Side-chain substitutions in a minibinder against a DUF6455 family protein

The target was a DUF6455 family protein from Phyllobacteriaceae, and the sequence used may represent a single domain of it. Its site was largely helical, with a short stretch of loop, and mixed alanines and larger nonpolar residues with a few polar and charged ones.

Target sequence: MGNLADRIGAKARNMSEMFEQCGVAPTALAMDRLGFTLAAAARSCMLCPAEKECRLWLDLQGSAGRADPPSFCPNAGRIHRARELAL

Starting binder, 73 residues: MSKKEVIIAYLRFVKEIFKTLAELLKDVDDEEEAEKIAKTVEELMKIAVKAFKELIEEAEEEGGEEEEEEEEE

Computed backbone of the complex, before any changes:
């Protein structure tokens, strides 16, 4: 068990790493729907019950790339949409 | 995106996050859990502020005018 300081911000870090692993820039989410998409993504991570699964999945990834988001991730749809818009 | 559109998007983001924070804190009586929620929002805001700042800088560069309208004229 880590102390409280070690756990502060873990959800935010996991969200950022998920975007990076899936090849999505936060600016793409910020532009989409005039800021609502990024807000929804943040809220979804704050409410996500699968933090341990998320951390394990992220730790199994190698270098950053264009991985497909795991099905448990509440942002999977937003990530797919952002990647399609970037094409 | 124009600079105005980026500012509007940022304000909408702030509004939505602030509403989310208020809703989450309303259901929480444990001070330690409330602090964790607030810290999580703080870190999420840092990510978002960086993204919106980058968008503003891009809008200023694409405007093609780097005249600083400060009091130098």
């Amino acid at each position: 068990m880590g102390n409280l300081a070690d756990r502060i911000g873990a959800k935010a870090r996991n969200m950022s790493e998920m975007f990076e692993q899936c090849g999505v820039a936060p600016t793409a989410l910020a532009m989409d729907r005039l800021g609502f998409t990024l807000a929804a993504a943040a809220r979804s991570c704050m409410l996500c019950p699968a933090e341990k699964e998320c951390r394990l999945w992220l730790d199994l990834q190698g270098s950053a790339g264009r991985a497909d988001p795991p099905s448990f991730c509440p942002n999977a749809g937003r990530i797919h949409r952002a990647r399609e818009l970037a094409l | 995106m124009s600079k105005k559109e980026v500012i509007i998007a940022y304000l909408r983001f702030v509004k939505e996050i602030f509403k989310t924070l208020a809703e989450l804190l309303k259901d929480v009586d444990d001070e330690e859990e409330a602090e964790k929620i607030a810290k999580t929002v703080e870190e999420l805001m840092k990510i978002a502020v960086k993204a919106f700042k980058e968008l503003i800088e891009e809008a200023e560069e694409e405007g093609g005018e780097e005249e600083e309208e400060e009091e130098e004229e």

The binder met the site with two helices. Helix 1 lay along the target from Leu34 in the loop to Met46, while helix 2 reached target residues including Ile8, Ala12, Met15, Pro26 and Ala30. Each variant was made from the best design at that point, called the parent. All structures were computer models, and the effects on binding were predicted from them rather than measured.

Variant 1. Leu44Lys and Ala51Val, both in helix 2, scored far below the starting design. Binder Leu44 had rested among target Ala12, Met15, Ala42 and Met46, and binder Ala51 against target Pro26 and Thr27. The variant could not be placed reliably on the target. Burying a charge among nonpolar residues was a likely cause, although crowding by the branched valine may have contributed.

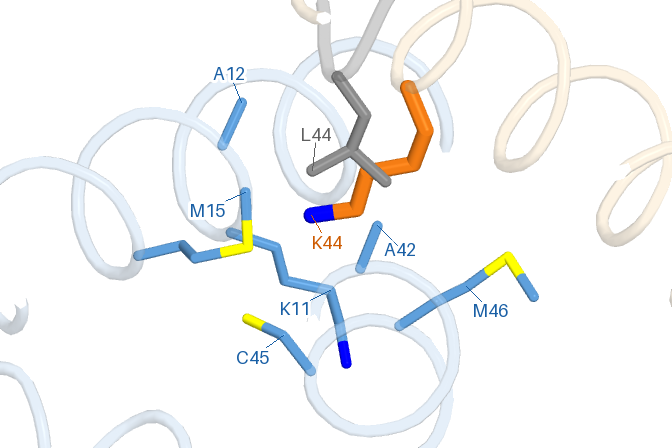
Leu44Lys, with the old side chain in gray, the new one in orange, and target residues including Ala12, Met15, Ala42 and Met46 in blue. Each close-up shows one of several predicted models, with close polar atoms joined by dashes; the description keeps to bonds found in a majority of the models.

Variant 2. With Ile17Val in helix 1, predicted affinity was lower. The isoleucine had grazed target Ala39 and Ala42, whereas the valine grazed Ala42 and Met46, and binder Phe13 gained a contact with target Ala42. Valine is one carbon smaller and may have filled the space less well, but these light contacts offered no clear explanation.

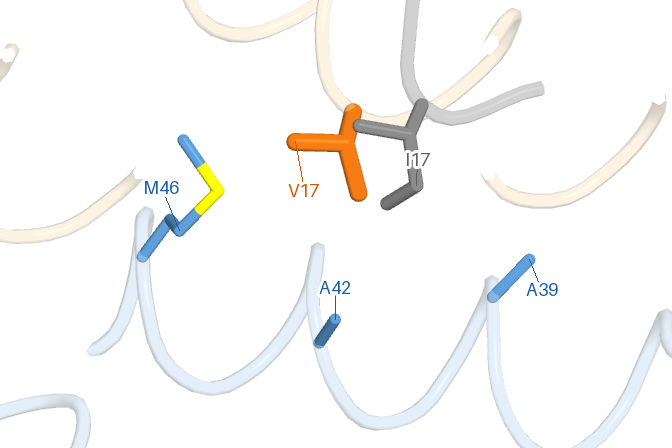
Ile17Val beside target Ala39, Ala42 and Met46.

Variant 3. The helix 2 pair Glu35Pro and Leu44Glu ranked far lower than the parent. Binder Glu35 had made no stable contact, while Leu44 had occupied the nonpolar pocket between target Met15 and Met46. No dependable complex emerged. A carboxylate is costly to remove from water and proline can disrupt a helix, so either substitution could have done harm.

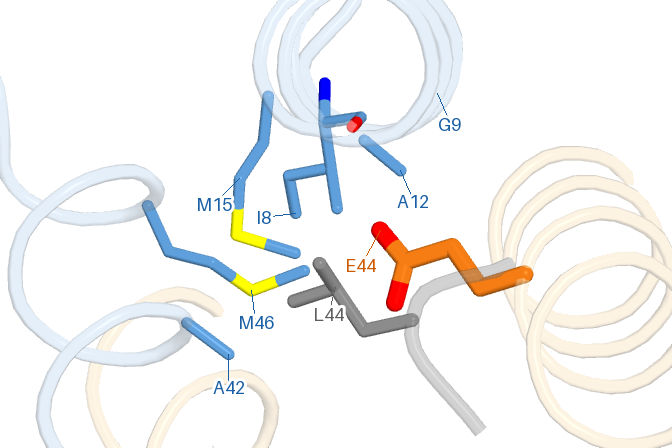
Leu44Glu among target Ile8, Ala12, Met15, Ala42 and Met46.

Variant 4. Combining Phe13Ile in helix 1 with Glu35Leu in helix 2 made predicted binding much weaker. The ring of binder Phe13 had covered target Leu38 and Ala39, and the variant's position on the target was uncertain. Since binder residue 35 had lacked a lasting contact, exchanging the broad ring for a shorter, branched side chain seemed the likelier cause.

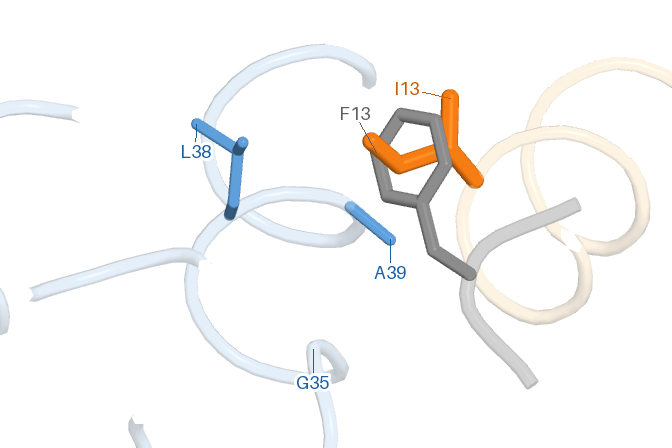
Phe13Ile next to target Gly35, Leu38 and Ala39.

Variant 5. Two substitutions in helix 1, Ala9Arg and Thr20Tyr, scored far below the parent. Binder Ala9 had sat against target Leu34, and binder Thr20 had hydrogen-bonded to target Arg43 while touching Met46. Both replacements were much larger and may have held the helix away from the site, but the modelled complex was too uncertain to show this.

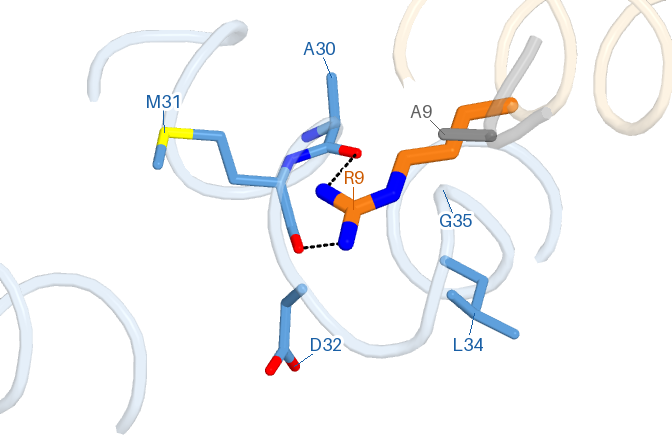
Ala9Arg near target Met31, Asp32 and Leu34.

Variant 6. Leu44Phe in helix 2 gave higher predicted affinity and became the parent. The phenylalanine kept the leucine's contacts with target Ala12, Met15, Ala42 and Met46 and extended to Lys11 and Cys45. Binder Ile47 also reached target Met15, while binder Leu24 lost target Met46. As the only substitution, Phe44 accounted for the gain, probably because its ring filled the pocket more completely while keeping it nonpolar.

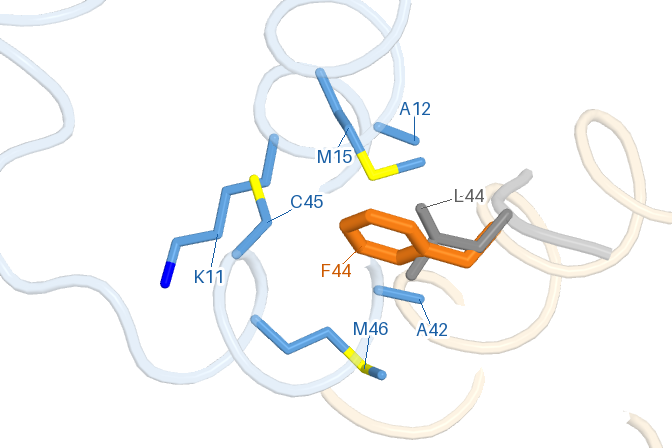
Leu44Phe among target Lys11, Ala12, Met15, Ala42, Cys45 and Met46.

Variant 7. Arg12Asn in helix 1 and Thr40Lys in helix 2 together ranked higher, and both were carried forward. In the parent, binder Arg12 had hydrogen-bonded to the backbone of target Arg33 and leaned on Leu34 and Phe36. The shorter asparagine bonded to the backbone of target Leu34 instead and stayed against Phe36. Binder residue 40 left target Met46 for Ala5, Ile8 and Gly9, a surface that could suit the long hydrocarbon stem of lysine. Binder Ile37 gained target Leu4 and Ala5, and binder Phe44 gained target Ile8, although binder Lys36 and Ile47 lost target Ile8 and Ala12, respectively. Broader coverage of the target's N-terminal helix may have helped, but the effects of the two substitutions could not be separated.

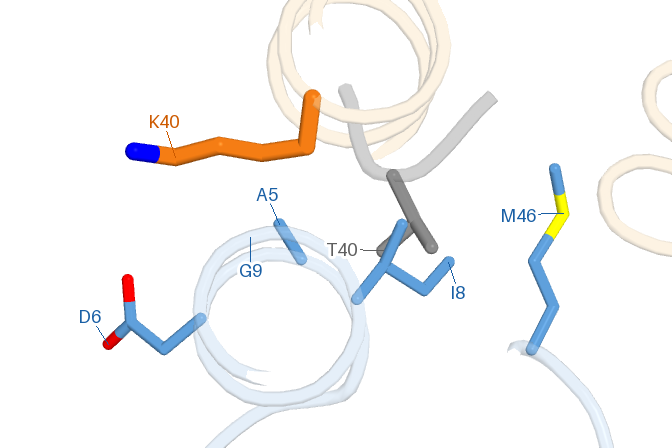
Thr40Lys with target Ala5, Ile8, Gly9 and Met46.

Variant 8. Predicted binding was stronger with Lys15Arg in helix 1 and Glu43Leu in helix 2, so this variant became the parent. Binder Lys15 had made no persistent contact, whereas the arginine brushed target Phe36. Binder Glu43 had lightly touched target Gly9, Ala12 and Arg13, and the leucine kept only the first two. An uncharged side chain may have better suited glycine and alanine, but such faint contacts did not establish which substitution helped.

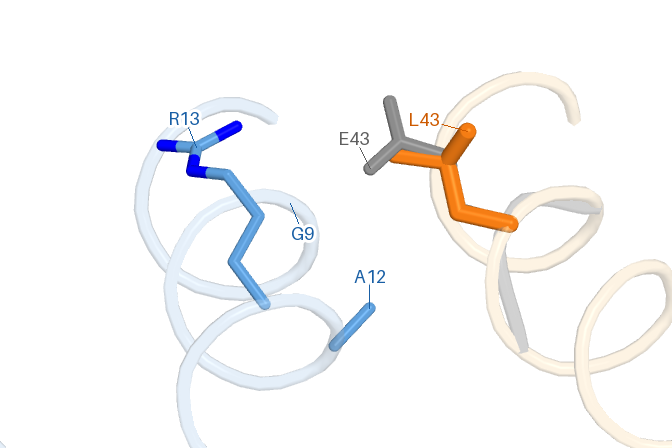
Glu43Leu facing target Gly9, Ala12 and Arg13.

Variant 9. Lys36Glu in helix 2 left predicted affinity about the same and was not retained. Both side chains only skimmed target Ala5, which suggested that charge mattered little at this edge of the interface.

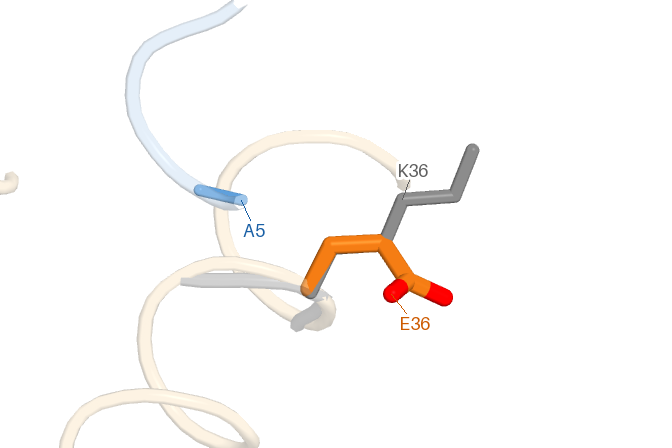
Lys36Glu beside target Ala5.

Variant 10. A variant carrying Lys36Trp and Phe52Ile in helix 2 ranked far lower. Binder Lys36 had been in marginal contact with target Ala5, whereas binder Phe52 had lain against target Ala30 and Leu38. No trustworthy arrangement was found for the new complex. Loss of the ring at position 52 was a plausible cause, although tolerance of glutamate at position 36 did not guarantee room for tryptophan.

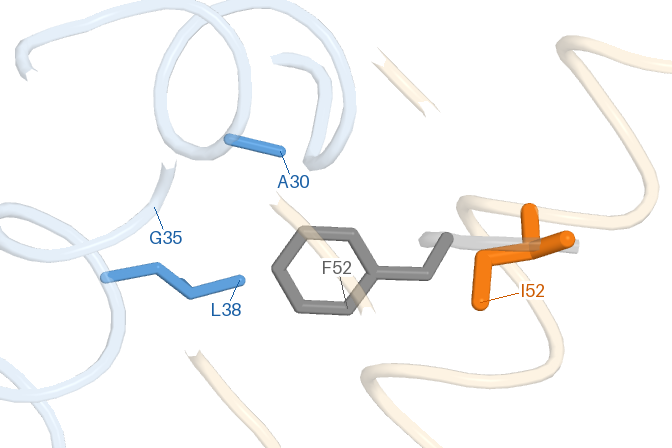
Phe52Ile near target Ala30, Gly35 and Leu38.

Variant 11. Predicted affinity was much lower with Ala51Met and Phe52Tyr in helix 2. Binder Ala51 had touched target Pro26 and Thr27; the methionine kept Pro26 but stretched to Ala30 and Leu38. The tyrosine retained the phenylalanine's contacts with those same two residues and added a hydrogen bond to the backbone of target Ala30. Binder Val6 and Ala9 gained target Met31, while binder Ile47 and Glu54 lost target Pro26 and Thr27, respectively. Two large side chains competing for one patch may have shifted helix 2, at a cost the hydrogen bond could not repay.

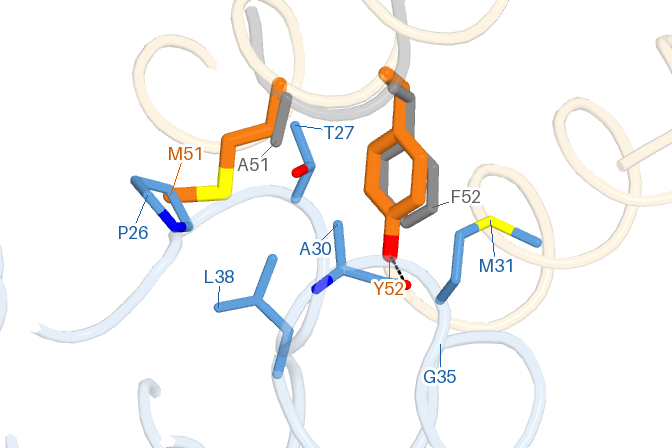
Ala51Met and Phe52Tyr with target Pro26, Thr27, Ala30, Met31 and Leu38.

Variant 12. Asn12Asp in helix 1 with Lys40Phe in helix 2 scored far below the parent. Binder Asn12 had bonded to the backbone of target Leu34, and binder Lys40 had run along target Ala5, Ile8 and Gly9. Aspartate lacks asparagine's hydrogen-bond donor, and a rigid ring may not fit where a flexible lysine did. Both explanations remained tentative because the variant's placement was unreliable.

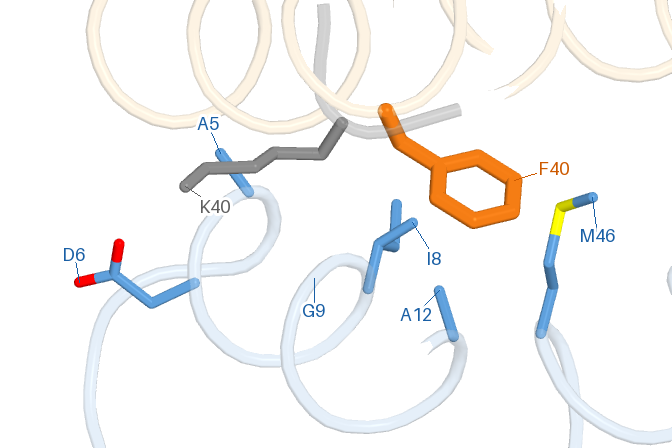
Lys40Phe, with the variant laid onto the parent's pose, near target Ala5, Ile8, Gly9 and Ala12.

Variant 13. Lys40Arg and Val41Ala, neighbours in helix 2, gave weaker predicted binding. The arginine preserved the lysine's contacts and added a salt bridge to target Asp6. Binder Val41 had rested on target Met46, but the alanine merely grazed target Ile8. Binder Ile8, Ile17 and Leu43 gained contacts with target Leu34, Met46 and Gly9, respectively. Losing the valine's nonpolar bulk may have outweighed these additions, since salt bridges near water often contribute little.

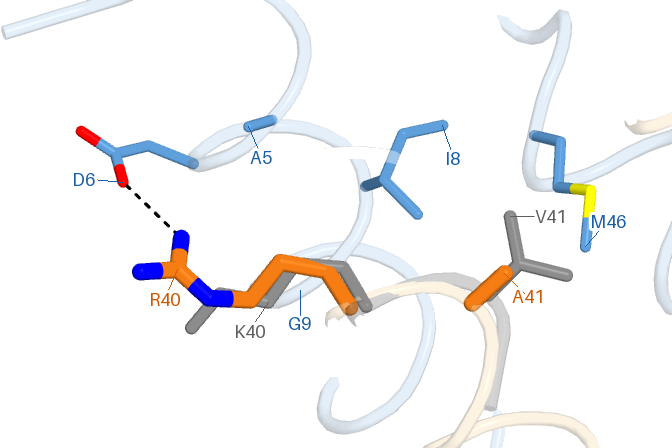
Lys40Arg and Val41Ala with target Ala5, Asp6, Ile8, Gly9 and Met46.

Variant 14. Lys26Ala in helix 1 and Lys36Glu in helix 2 ranked about level with the parent, which was kept. Binder residue 26 had no lasting contact in either form, and the glutamate added only a light touch on target Asn3 to that on Ala5. Neither lysine appeared important to the interface.

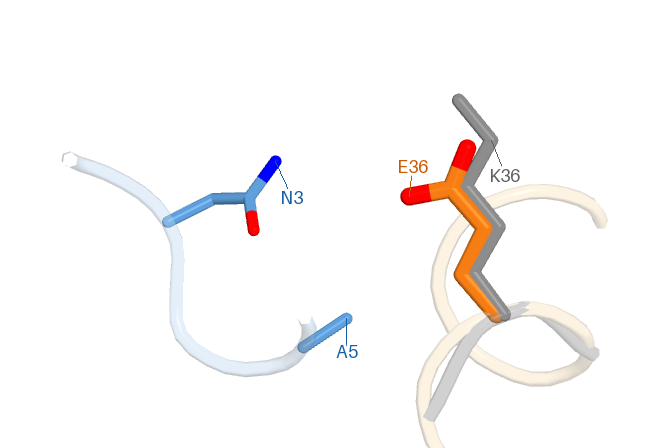
Lys36Glu near target Asn3 and Ala5.

Variant 15. With Ile47His and Phe52Val in helix 2, predicted binding was far weaker. Binder Ile47 had spanned target Ala12, Met15 and Pro26, whereas the histidine scarcely reached Ala12. The valine lost the phenylalanine's hold on target Ala30 and Leu38. Although binder Val41 gained target Ile8, the loss of nonpolar packing at both substituted positions probably dominated.

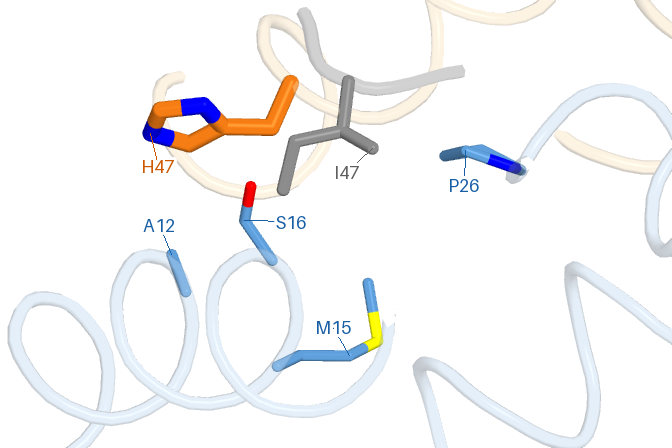
Ile47His among target Ala12, Met15, Ser16 and Pro26.

Variant 16. Met1Val in the N-terminal loop and Phe44Met in helix 2 ranked much lower. Binder residue 1 touched target Met31 before and after. The methionine at position 44 kept target Lys11, Ala12, Ala42 and Met46 but lost Ile8, Met15 and Cys45. Binder Ile47 also lost target Met15 and Pro26, and binder Val41 moved from target Met46 to Ile8. These changes suggested that a slender, flexible chain could not replace the ring, though an effect of Met1Val was not excluded.

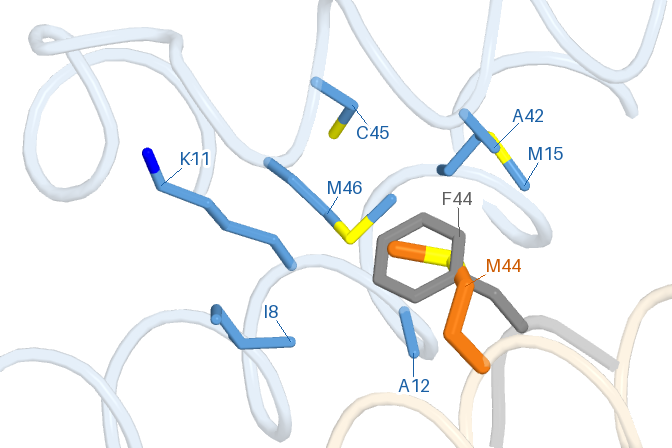
Phe44Met among target Ile8, Lys11, Ala12, Met15, Ala42, Cys45 and Met46.

Variant 17. Phe52Gln and Glu54Asp in helix 2 scored below the parent. The polar glutamine did not maintain the ring's contacts with target Ala30 and Leu38, while the aspartate, like the glutamate, rested on target Thr27. Binder Ile47 lost target Met15. Helix 1 may have partly compensated, as binder Glu5, Phe13 and Ile17 gained target Leu34, Ala42 and Met46, respectively.

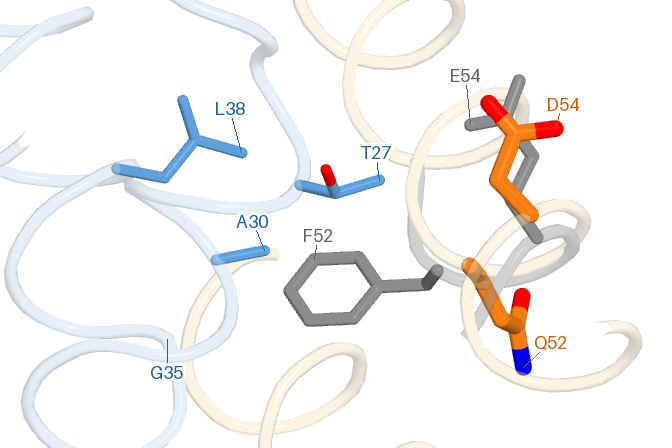
Phe52Gln and Glu54Asp with target Thr27, Ala30, Gly35 and Leu38.

The best design overall was variant 8, which carried Arg12Asn, Lys15Arg, Thr40Lys, Glu43Leu and Leu44Phe. It ranked far higher than the starting design, and its interface was modelled with confidence.

Final binder sequence: MSKKEVIIAYLNFVREIFKTLAELLKDVDDEEEAEKIAKKVELFMKIAVKAFKELIEEAEEEGGEEEEEEEEE

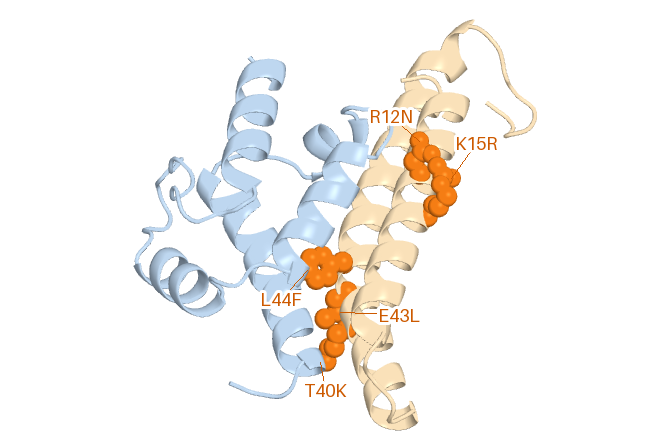
The final complex, with the target in pale blue, the binder in pale orange and the side chains that differ from the start as orange spheres.

For this target, the predictions favored a largely nonpolar interface centred on binder position 44, where phenylalanine did best in the pocket lined by target Ile8, Ala12, Met15, Ala42, Cys45 and Met46. They also preferred isoleucine to valine at binder position 17. Paired substitutions gave less direct support for aliphatic Val41 and Ile47 on the binder, for its Phe13 and Phe52 rings around target Leu38, and for small side chains at binder positions 9, 20 and 51. Binder Asn12, bonded to the target loop, and Lys40, along the target's N-terminal helix, were favored as a pair, as were binder Arg15 and Leu43.

The predictions disfavored variants that put a charge at binder position 44, replaced any of the three interface phenylalanines, trimmed the aliphatic side chains or enlarged the small ones. The changes of charge tried at binder positions 26 and 36 made little difference, and an added hydrogen bond or salt bridge did not rescue variants that lost existing packing.